# Fitting a nanobody to a surface of mixed charge and grease

A surface that mixes hydrophobic and charged side chains poses an awkward problem. A binder gains by shielding the greasy groups from water, but pays for any charge it buries without a partner. This largely helical site on a YdhG-like domain-containing protein from Vibrio has both kinds close together.

Target sequence: MQYDLDVRSDHKTLFLLIRRILIEDFKLLETRKQRITSYSTPNGGVCHMRTTKSGVDIGFLKGIHMIDTYNKLTGTGKVMRVLSIKDAELKIIIHYLSQAIKISTTTR

Starting nanobody sequence: QVQLQESGGGLVQPGGSLRLSCAASGFTSDHYYEYWVRQAPEKGLEWVSTIRYDGRTTYYKDSVKGRFTVSRDNAKNTLYLQMNSLKPEDAAQYYCAKYDLYLDSSGYITGFKEYRGQGTQVTVSS

Predicted structure:
């Protein structure tokens, strides 16, 4: 259901770009849930993603372990951090996605 | 090691067209993204367009969709941006960039490297 909103969003182009990176380049398994779309490896969840009014939000499930090189991560929870994206600045997007994947493969 | 050189900028009237080129040299990954960003005076970098390493998958910022076309010539290792129906708000320094991905034996990304050129100026004057 949330996926159906995301592909009709004003930010669908950005959403679909990031989605392609997650599935085809990072080889993540997509699971579409009622309120969010999740991305995982066999070792467990990596992130989830949805459109917002301003862009696309990616929630990193192990975000506390990520290095926030560009000062773009938000969130005060124990583990999860959020990257809010308005433009497809690939340097930033891939930097954070690559870290999240590496953390997932390293920590099991 | 990888060097990117933009060319094709210049002065054009509103409604005109330009074709930007970005020649790449040096060693590179088979898994990469190439993209165009631009910067107008007193503004930050703005993403314009992306082409995936399959050579066919393209993405555009909404404000340029339908007017700009990104493409590449693999034989020349050159990225292009065809810009039609140019508007004053398109005036900027245009940069090409390449983002290489490195994979391990399991197919997971273990590293990445970004390259960006020096830029080429596009001026649109009434």
């Amino acid at each position: 259901m949330q996926y159906d909103l995301d592909v009709r969003s004003d930010h669908k182009t950005l959403f679909l770009l990031i989605r392609r990176i997650l599935i085809e380049d990072f080889k993540l398994l997509e699971t579409r849930k009622q309120r969010i779309t999740s991305y995982s490896t066999p070792n467990g969840g990596v992130c989830h993603m949805r459109t917002t009014k301003s862009g696309v939000d990616i929630g990193f499930l192990k975000g506390i372990h990520m290095i926030d090189t560009y000062n773009k991560l938000t969130g005060t929870g124990k583990v999860m951090r959020v990257l809010s994206i308005k433009d497809a600045e690939l340097k930033i997007i891939i930097h954070y996605l690559s870290q999240a994947i590496k953390i997932s493969t390293t920590t099991r | 090691q990888v060097q990117l050189q933009e060319s094709g900028g210049g002065l054009v009237q509103p409604g005109g067209s330009l074709r930007l080129s970005c020649a790449a040299s040096g060693f590179t990954s088979d898994h990469y993204y190439e993209y165009w960003v631009r910067q107008a005076p007193e503004k930050g970098l703005e993403w314009v367009s992306t082409i995936r390493y399959d050579g066919r998958t393209t993405y555009y910022k909404d404000s340029v969709k339908g007017r700009f076309t990104v493409s590449r010539d693999n034989a020349k290792n050159t990225l292009y941006l065809q810009m039609n129906s140019l508007k004053p708000e398109d005036a900027a320094q245009y940069y090409c960039a390449k983002y290489d991905l490195y994979l391990d034996s399991s197919g997971y990304i273990t590293g990445f490297k970004e390259y960006r050129g020096q830029g080429t100026q596009v001026t649109v004057s009434s």

All structures and binding effects here were computed rather than measured. Residues are numbered sequentially along each chain, without an antibody numbering scheme.

The target offered hydrophobic L17, I21, F26, L90 and I94 among acidic E24, D25 and D87 and basic R20 and K91. The nanobody met them with its three binding loops (CDRs) and part of its framework. Each design made one replacement in the parent, the best sequence up to that point.

## Design 1: T50L

T50L replaced a CDR2 threonine that only grazed target L90. In simulations of the complex, the variant was predicted to bind more favorably than the parent, and it was kept. The leucine rested against target L17, and that hydrophobic contact may have outweighed polar links lost elsewhere to target E24 and D25.

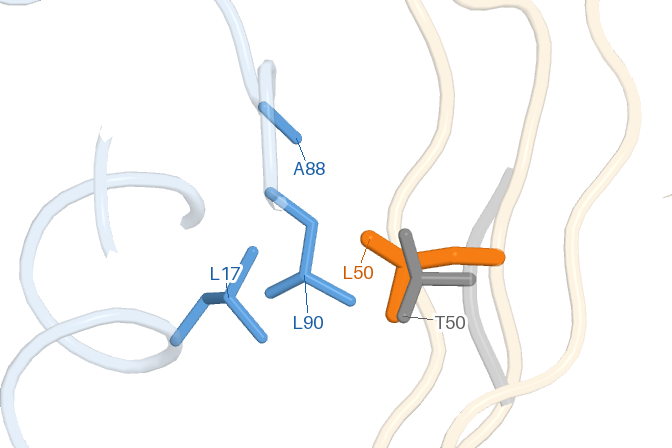
T50L, with the old side chain gray, the new one orange, and target L17, A88 and L90 blue. In every panel, a dashed line is a polar contact in that particular model; the description keeps to bonds found in a majority of the models.

## Design 2: T57N

T57N changed a CDR2 threonine hydrogen-bonded to target R20. Judged against the parent, the predicted effect was about neutral, so threonine stayed. Asparagine touched R20 without the hydrogen bond, suggesting that this bond contributed little.

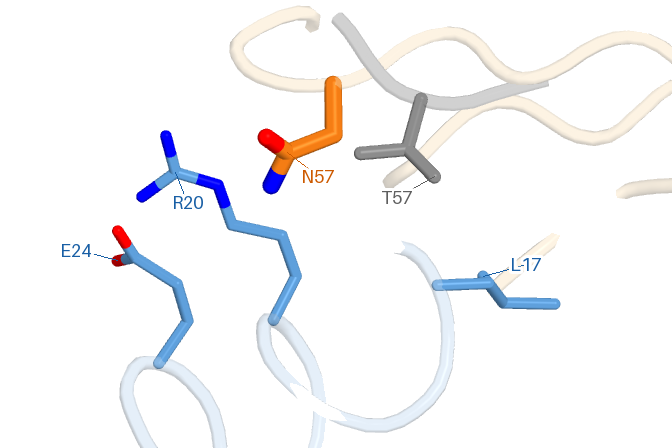
T57N with target L17, R20 and E24.

## Design 3: R52Y

R52Y replaced a CDR2 arginine that formed a salt bridge with target D25 while lying against the similarly charged target R20. The computed effect on binding was negative. Tyrosine touched both and hydrogen-bonded to D25, but relieving the repulsion apparently did not repay the lost charge pair.

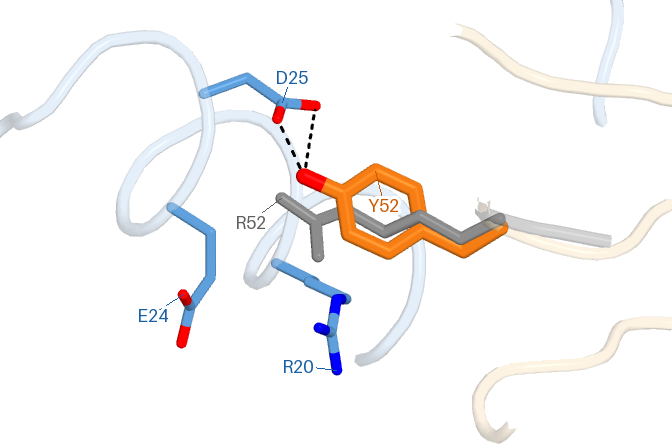
R52Y with target R20, E24 and D25.

## Design 4: R52Q

R52Q put glutamine in place of the same arginine, between target R20 and D25. My read of the prediction was a probable loss in affinity. Shorter and uncharged, glutamine hardly reached D25, again pointing to the value of the salt bridge.

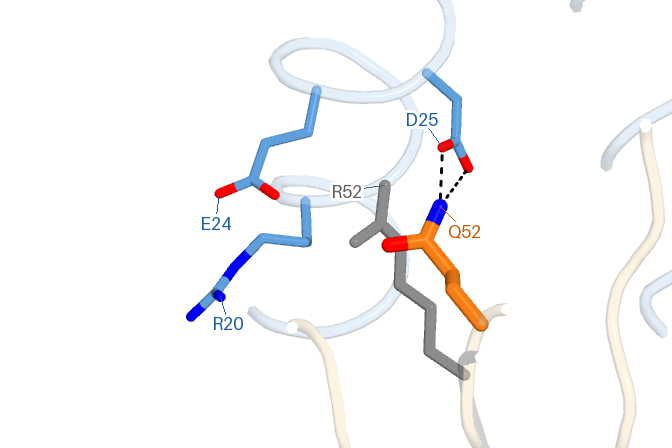
R52Q with target R20, E24 and D25.

## Design 5: Y33D

Y33D replaced a CDR1 tyrosine that lay against target D25 and L90 and hydrogen-bonded to D25. In silico, it lowered the predicted affinity. The aspartate placed a negative charge beside D25 and the nanobody shifted, plausibly reflecting both repulsion and the missing ring.

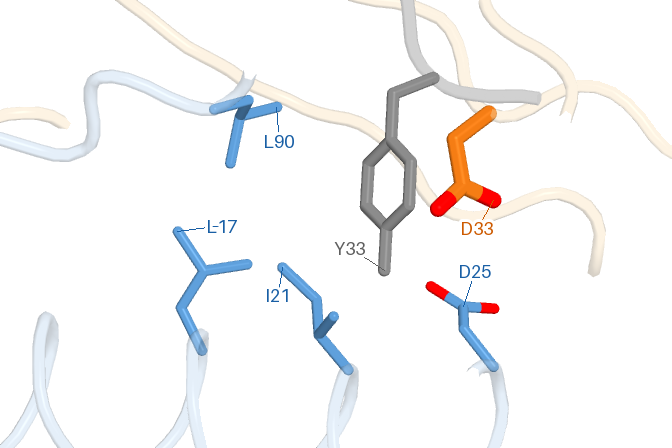
Y33D with target L17, I21, D25 and L90.

## Design 6: L103F

L103F enlarged a CDR3 leucine that just brushed target D25. In simulations, the variant was predicted to bind about as favorably as the parent and was not kept. Phenylalanine made equally little contact, so this position seemed peripheral.

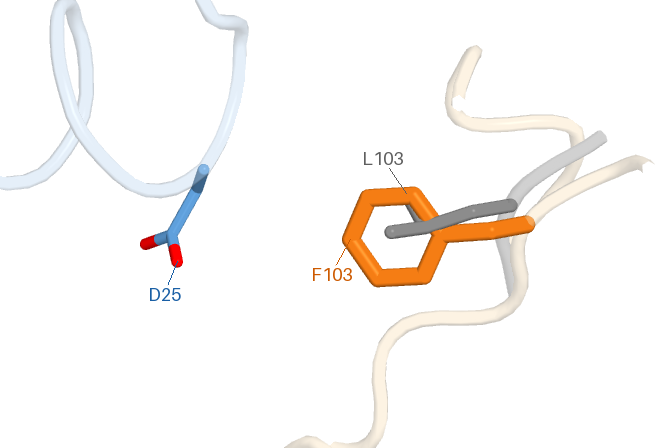
L103F with target D25.

## Design 7: Y33N

Y33N exchanged the tyrosine spanning target D25 and L90 for a neutral amide. Relative to the parent, predicted binding was reduced. Asparagine scarcely touched D25, lost L90, and the nanobody shifted again. Removing the tyrosine apparently hurt even without an added negative charge.

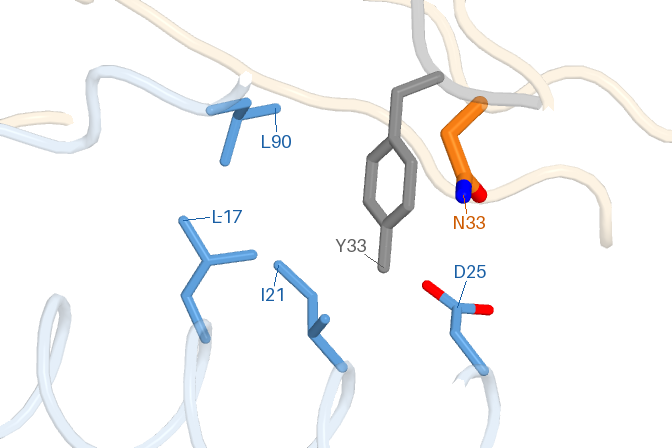
Y33N with target L17, I21, D25 and L90.

## Design 8: F112Y

F112Y added a hydroxyl to a CDR3 ring in light contact with target I94. The modelled effect was roughly neutral, and phenylalanine stayed. Tyrosine settled more fully against I94, though seemingly not enough to matter.

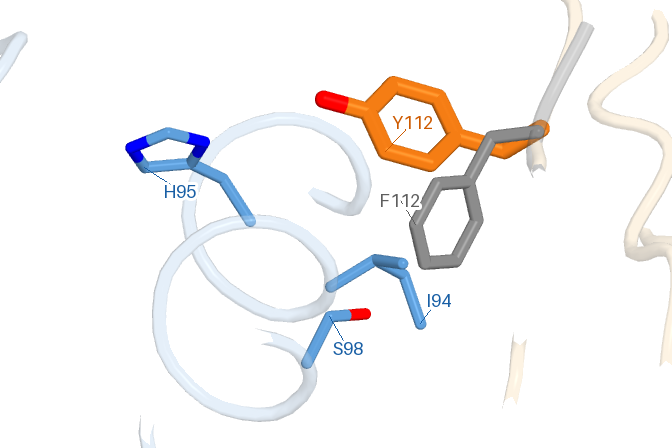
F112Y with target I94, H95 and S98.

## Design 9: Y33K

Y33K put a positive charge where tyrosine had contacted target D25 and L90. I read the prediction as a probable large loss in affinity. Lysine formed a salt bridge with D25 but left L90, while binder R52 traded D25 for target E24. The new charge pair seemed a poor substitute for the ring.

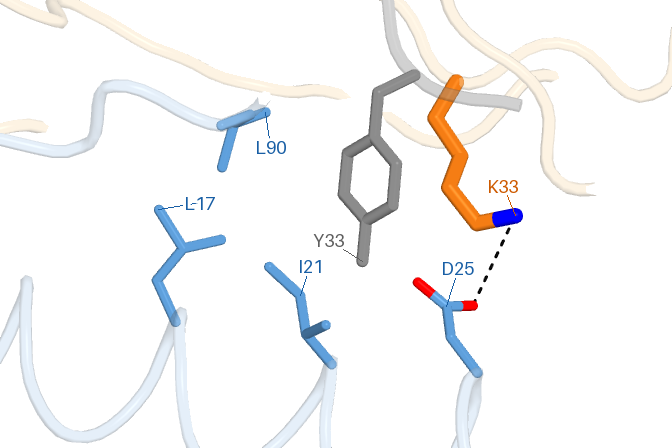
Y33K with target L17, I21, D25 and L90.

## Design 10: T58L

T58L replaced a CDR2 threonine with no lasting target contact. In silico, the expected affinity was essentially unchanged, and the parent stood. Leucine reached target L17 and R20, and binder R52 paired with target E24. However, binder D54 also came near E24, perhaps cancelling those gains through repulsion.

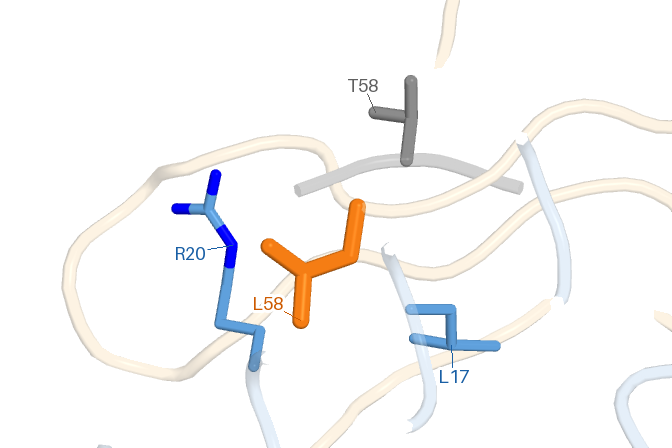
T58L with target L17 and R20.

## Design 11: H31N

H31N changed a CDR1 histidine that had no consistent contact with the target. The variant was predicted to bind more favorably and became the parent. Asparagine made no consistent contact either, and binder Y99 lost touch with target L90, so the contacts did not explain the gain.

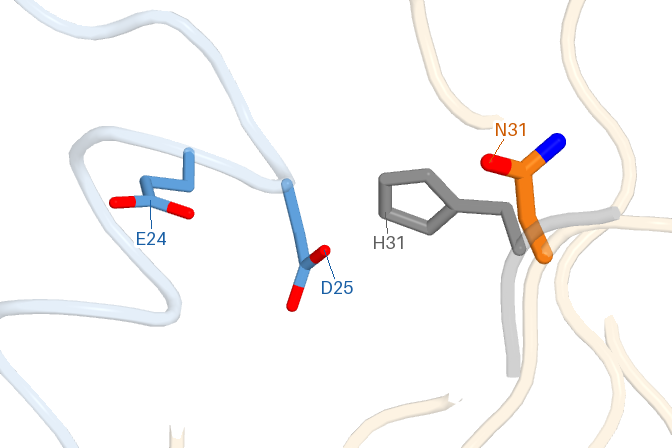
H31N with target E24 and D25.

## Design 12: Y99R

Y99R replaced a CDR3 tyrosine resting on target K91 and I94. Compared with the parent, the predicted effect was a large reduction in binding. The variant could not be placed reliably on the target, so any cost of putting positive charge near K91 and hydrophobic I94 remained a guess.

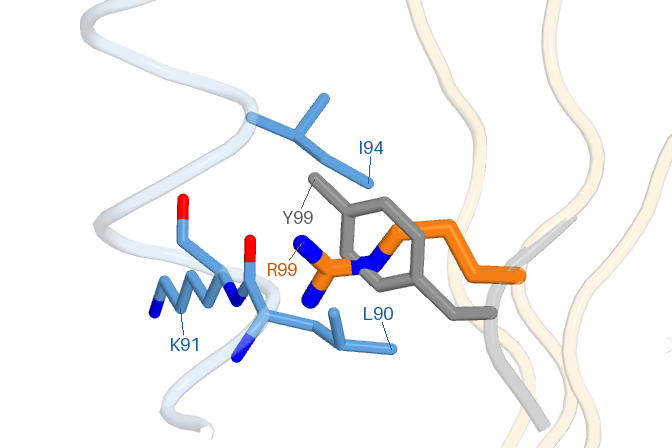
Y99R with target L90, K91 and I94.

## Design 13: R52Y

R52Y was now made in a parent whose arginine formed salt bridges with both target E24 and D25. Its computed effect was strongly negative. Tyrosine touched target R20 and hydrogen-bonded to D25, probably too little to replace those charge pairs. Binder L50 also lost target L17.

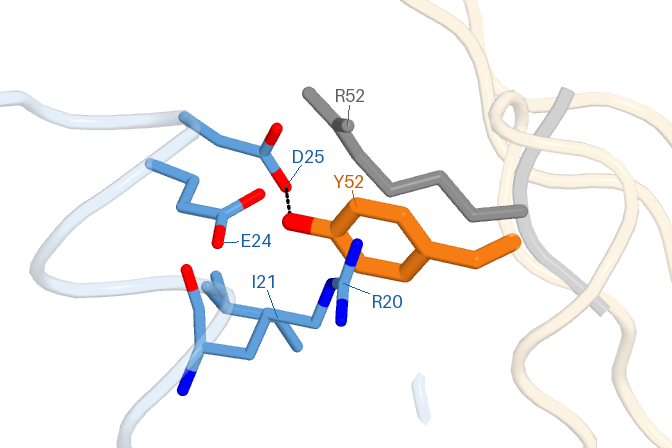
R52Y with target R20, I21, E24 and D25.

## Design 14: T57Y

T57Y introduced a ring where threonine both touched and hydrogen-bonded to target R20. My reading of the prediction was that affinity probably fell steeply. Tyrosine still touched R20, without the hydrogen bond, but salt bridges from binder R52 to target D25 and binder R56 to target E24 disappeared. Its bulk may have disturbed CDR2.

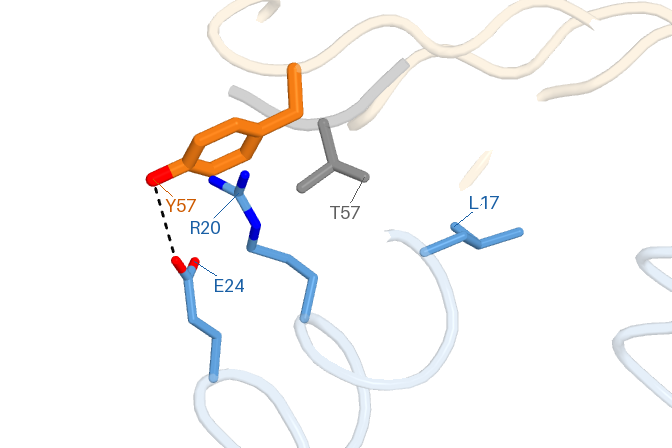
T57Y with target L17, R20 and E24.

## Design 15: T57S

T57S removed a methyl group from that threonine beside target R20. In silico, the predicted affinity dropped. Serine kept both the contact and the hydrogen bond, yet binder R56 lost target E24 and binder I109 lost target D25. The methyl may have helped shape the loop, although asparagine had been tolerated in an earlier parent.

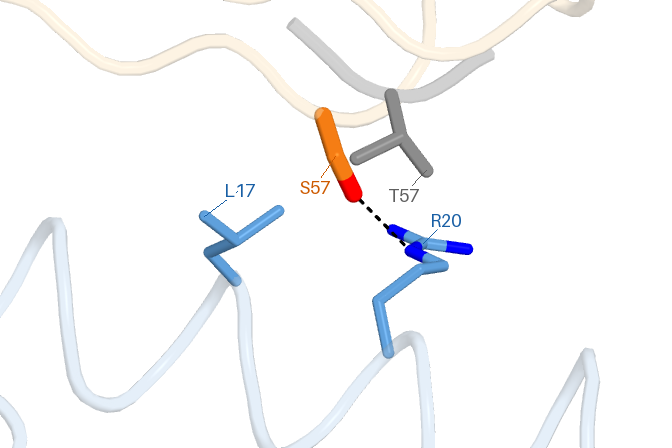
T57S with target L17 and R20.

## Design 16: Y99L

Y99L swapped the tyrosine on target K91 and I94 for a smaller hydrophobic side chain. In simulations, the variant was predicted to bind far more favorably than the parent and was carried forward. Leucine kept both contacts and added target L90.

The framework gained too: binder W47 formed a backbone hydrogen bond with target D87, binder K61 a salt bridge with D87, and binder D62 a hydrogen bond with target T13. The compact leucine probably fitted the hydrophobic patch better and let the whole nanobody sit more snugly.

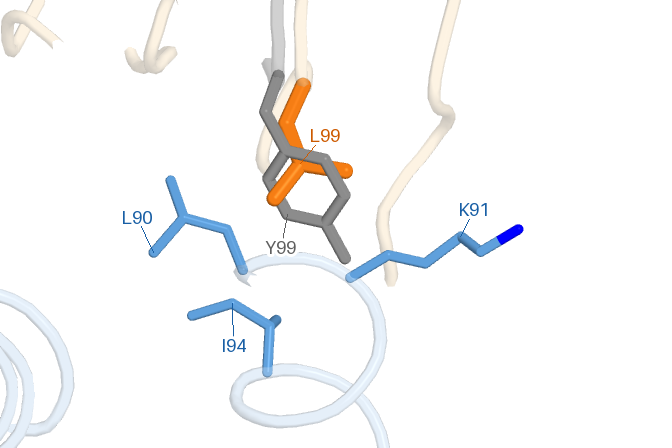
Y99L with target L90, K91 and I94.

## Design 17: R52Y

In the new parent, R52Y replaced an arginine paired with target D25. Against that parent, predicted binding was greatly reduced. Tyrosine again touched target R20 and hydrogen-bonded to D25, while the binder lost contacts with target L17, A88 and E89 and gained others. Neutral hydrogen bonds apparently could not stand in for the salt bridge.

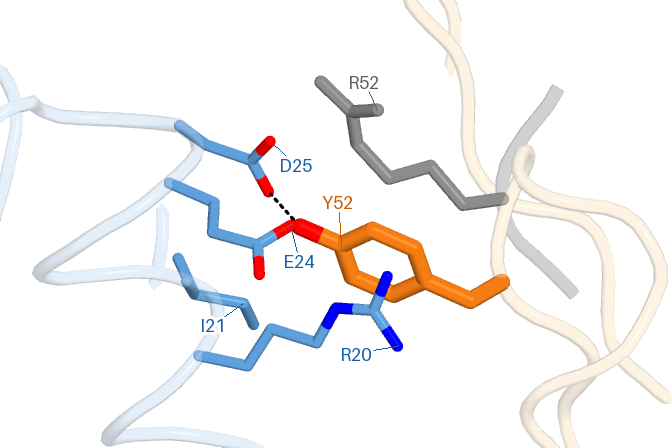
R52Y with target R20, I21, E24 and D25.

## Design 18: I109K

I109K replaced a CDR3 isoleucine nestled against target D25 and F26. The modelled effect on binding was negative. Lysine only skimmed them and formed no salt bridge, so it likely gave up useful packing for little return. Binder W47 also lost its hydrogen bond to target D87.

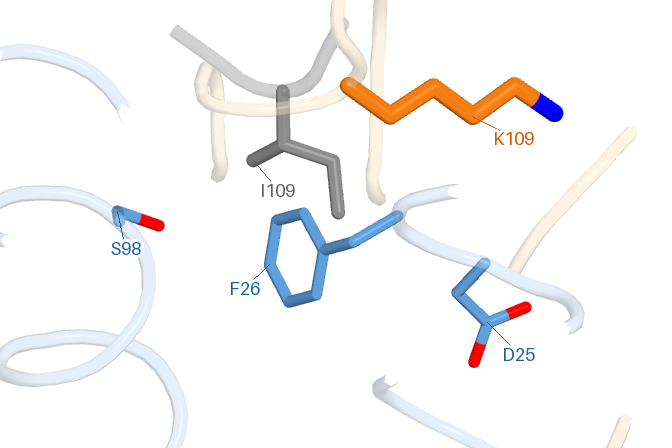
I109K with target D25, F26 and S98.

## Design 19: Y33K

Y33K was made in the current parent, where tyrosine still contacted target D25 and L90. I took the prediction to mean a probable large drop in affinity. This time lysine both paired with D25 and touched L90, and binder R52 kept its bridge. Competition for D25 therefore could not explain both lysine results, and the loss of the broad, rigid ring seemed a likelier cause.

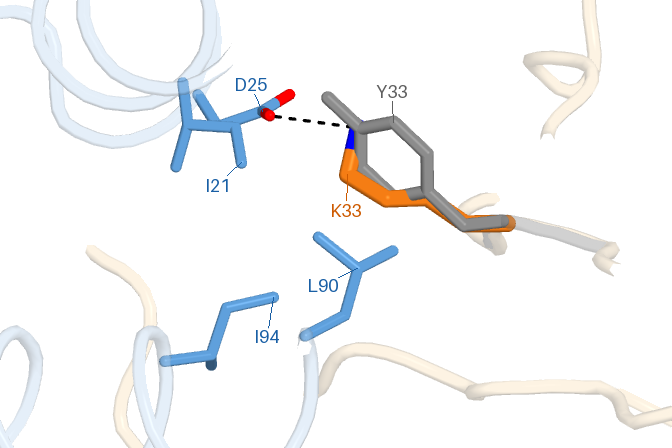
Y33K with target I21, D25, L90 and I94.

## What this target wants from a binder

The best design was Design 16, which combined H31N, T50L and Y99L and was predicted to bind far better than the starting nanobody.

Final sequence: QVQLQESGGGLVQPGGSLRLSCAASGFTSDNYYEYWVRQAPEKGLEWVSLIRYDGRTTYYKDSVKGRFTVSRDNAKNTLYLQMNSLKPEDAAQYYCAKLDLYLDSSGYITGFKEYRGQGTQVTVSS

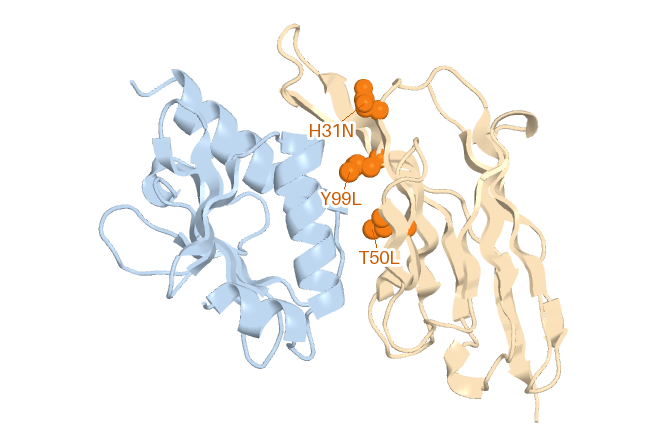
The final complex, with the target pale blue, the binder pale orange, and the H31N, T50L and Y99L side chains as orange spheres.

The predictions favored leucines at binder positions 50 and 99, together covering target L17, L90 and I94. Around target D25, they favored binder R52 for its salt bridge, Y33 for its ring and hydrogen bond, and I109 for packing that extended to target F26. Threonine suited binder position 57 beside target R20, and asparagine was preferred at 31 for unclear reasons. Binder W47, Y59, K61 and E114 also lined the modelled interface but were never varied.

The predictions argued against neutral residues at binder position 52, small polar or charged ones at 33, positive charge at 99 or 109, and tyrosine or serine at 57. Larger side chains at 58, 103 and 112 made little difference. Overall, they favored fitting the hydrophobic patches closely while preserving the arginine and tyrosine that met target D25.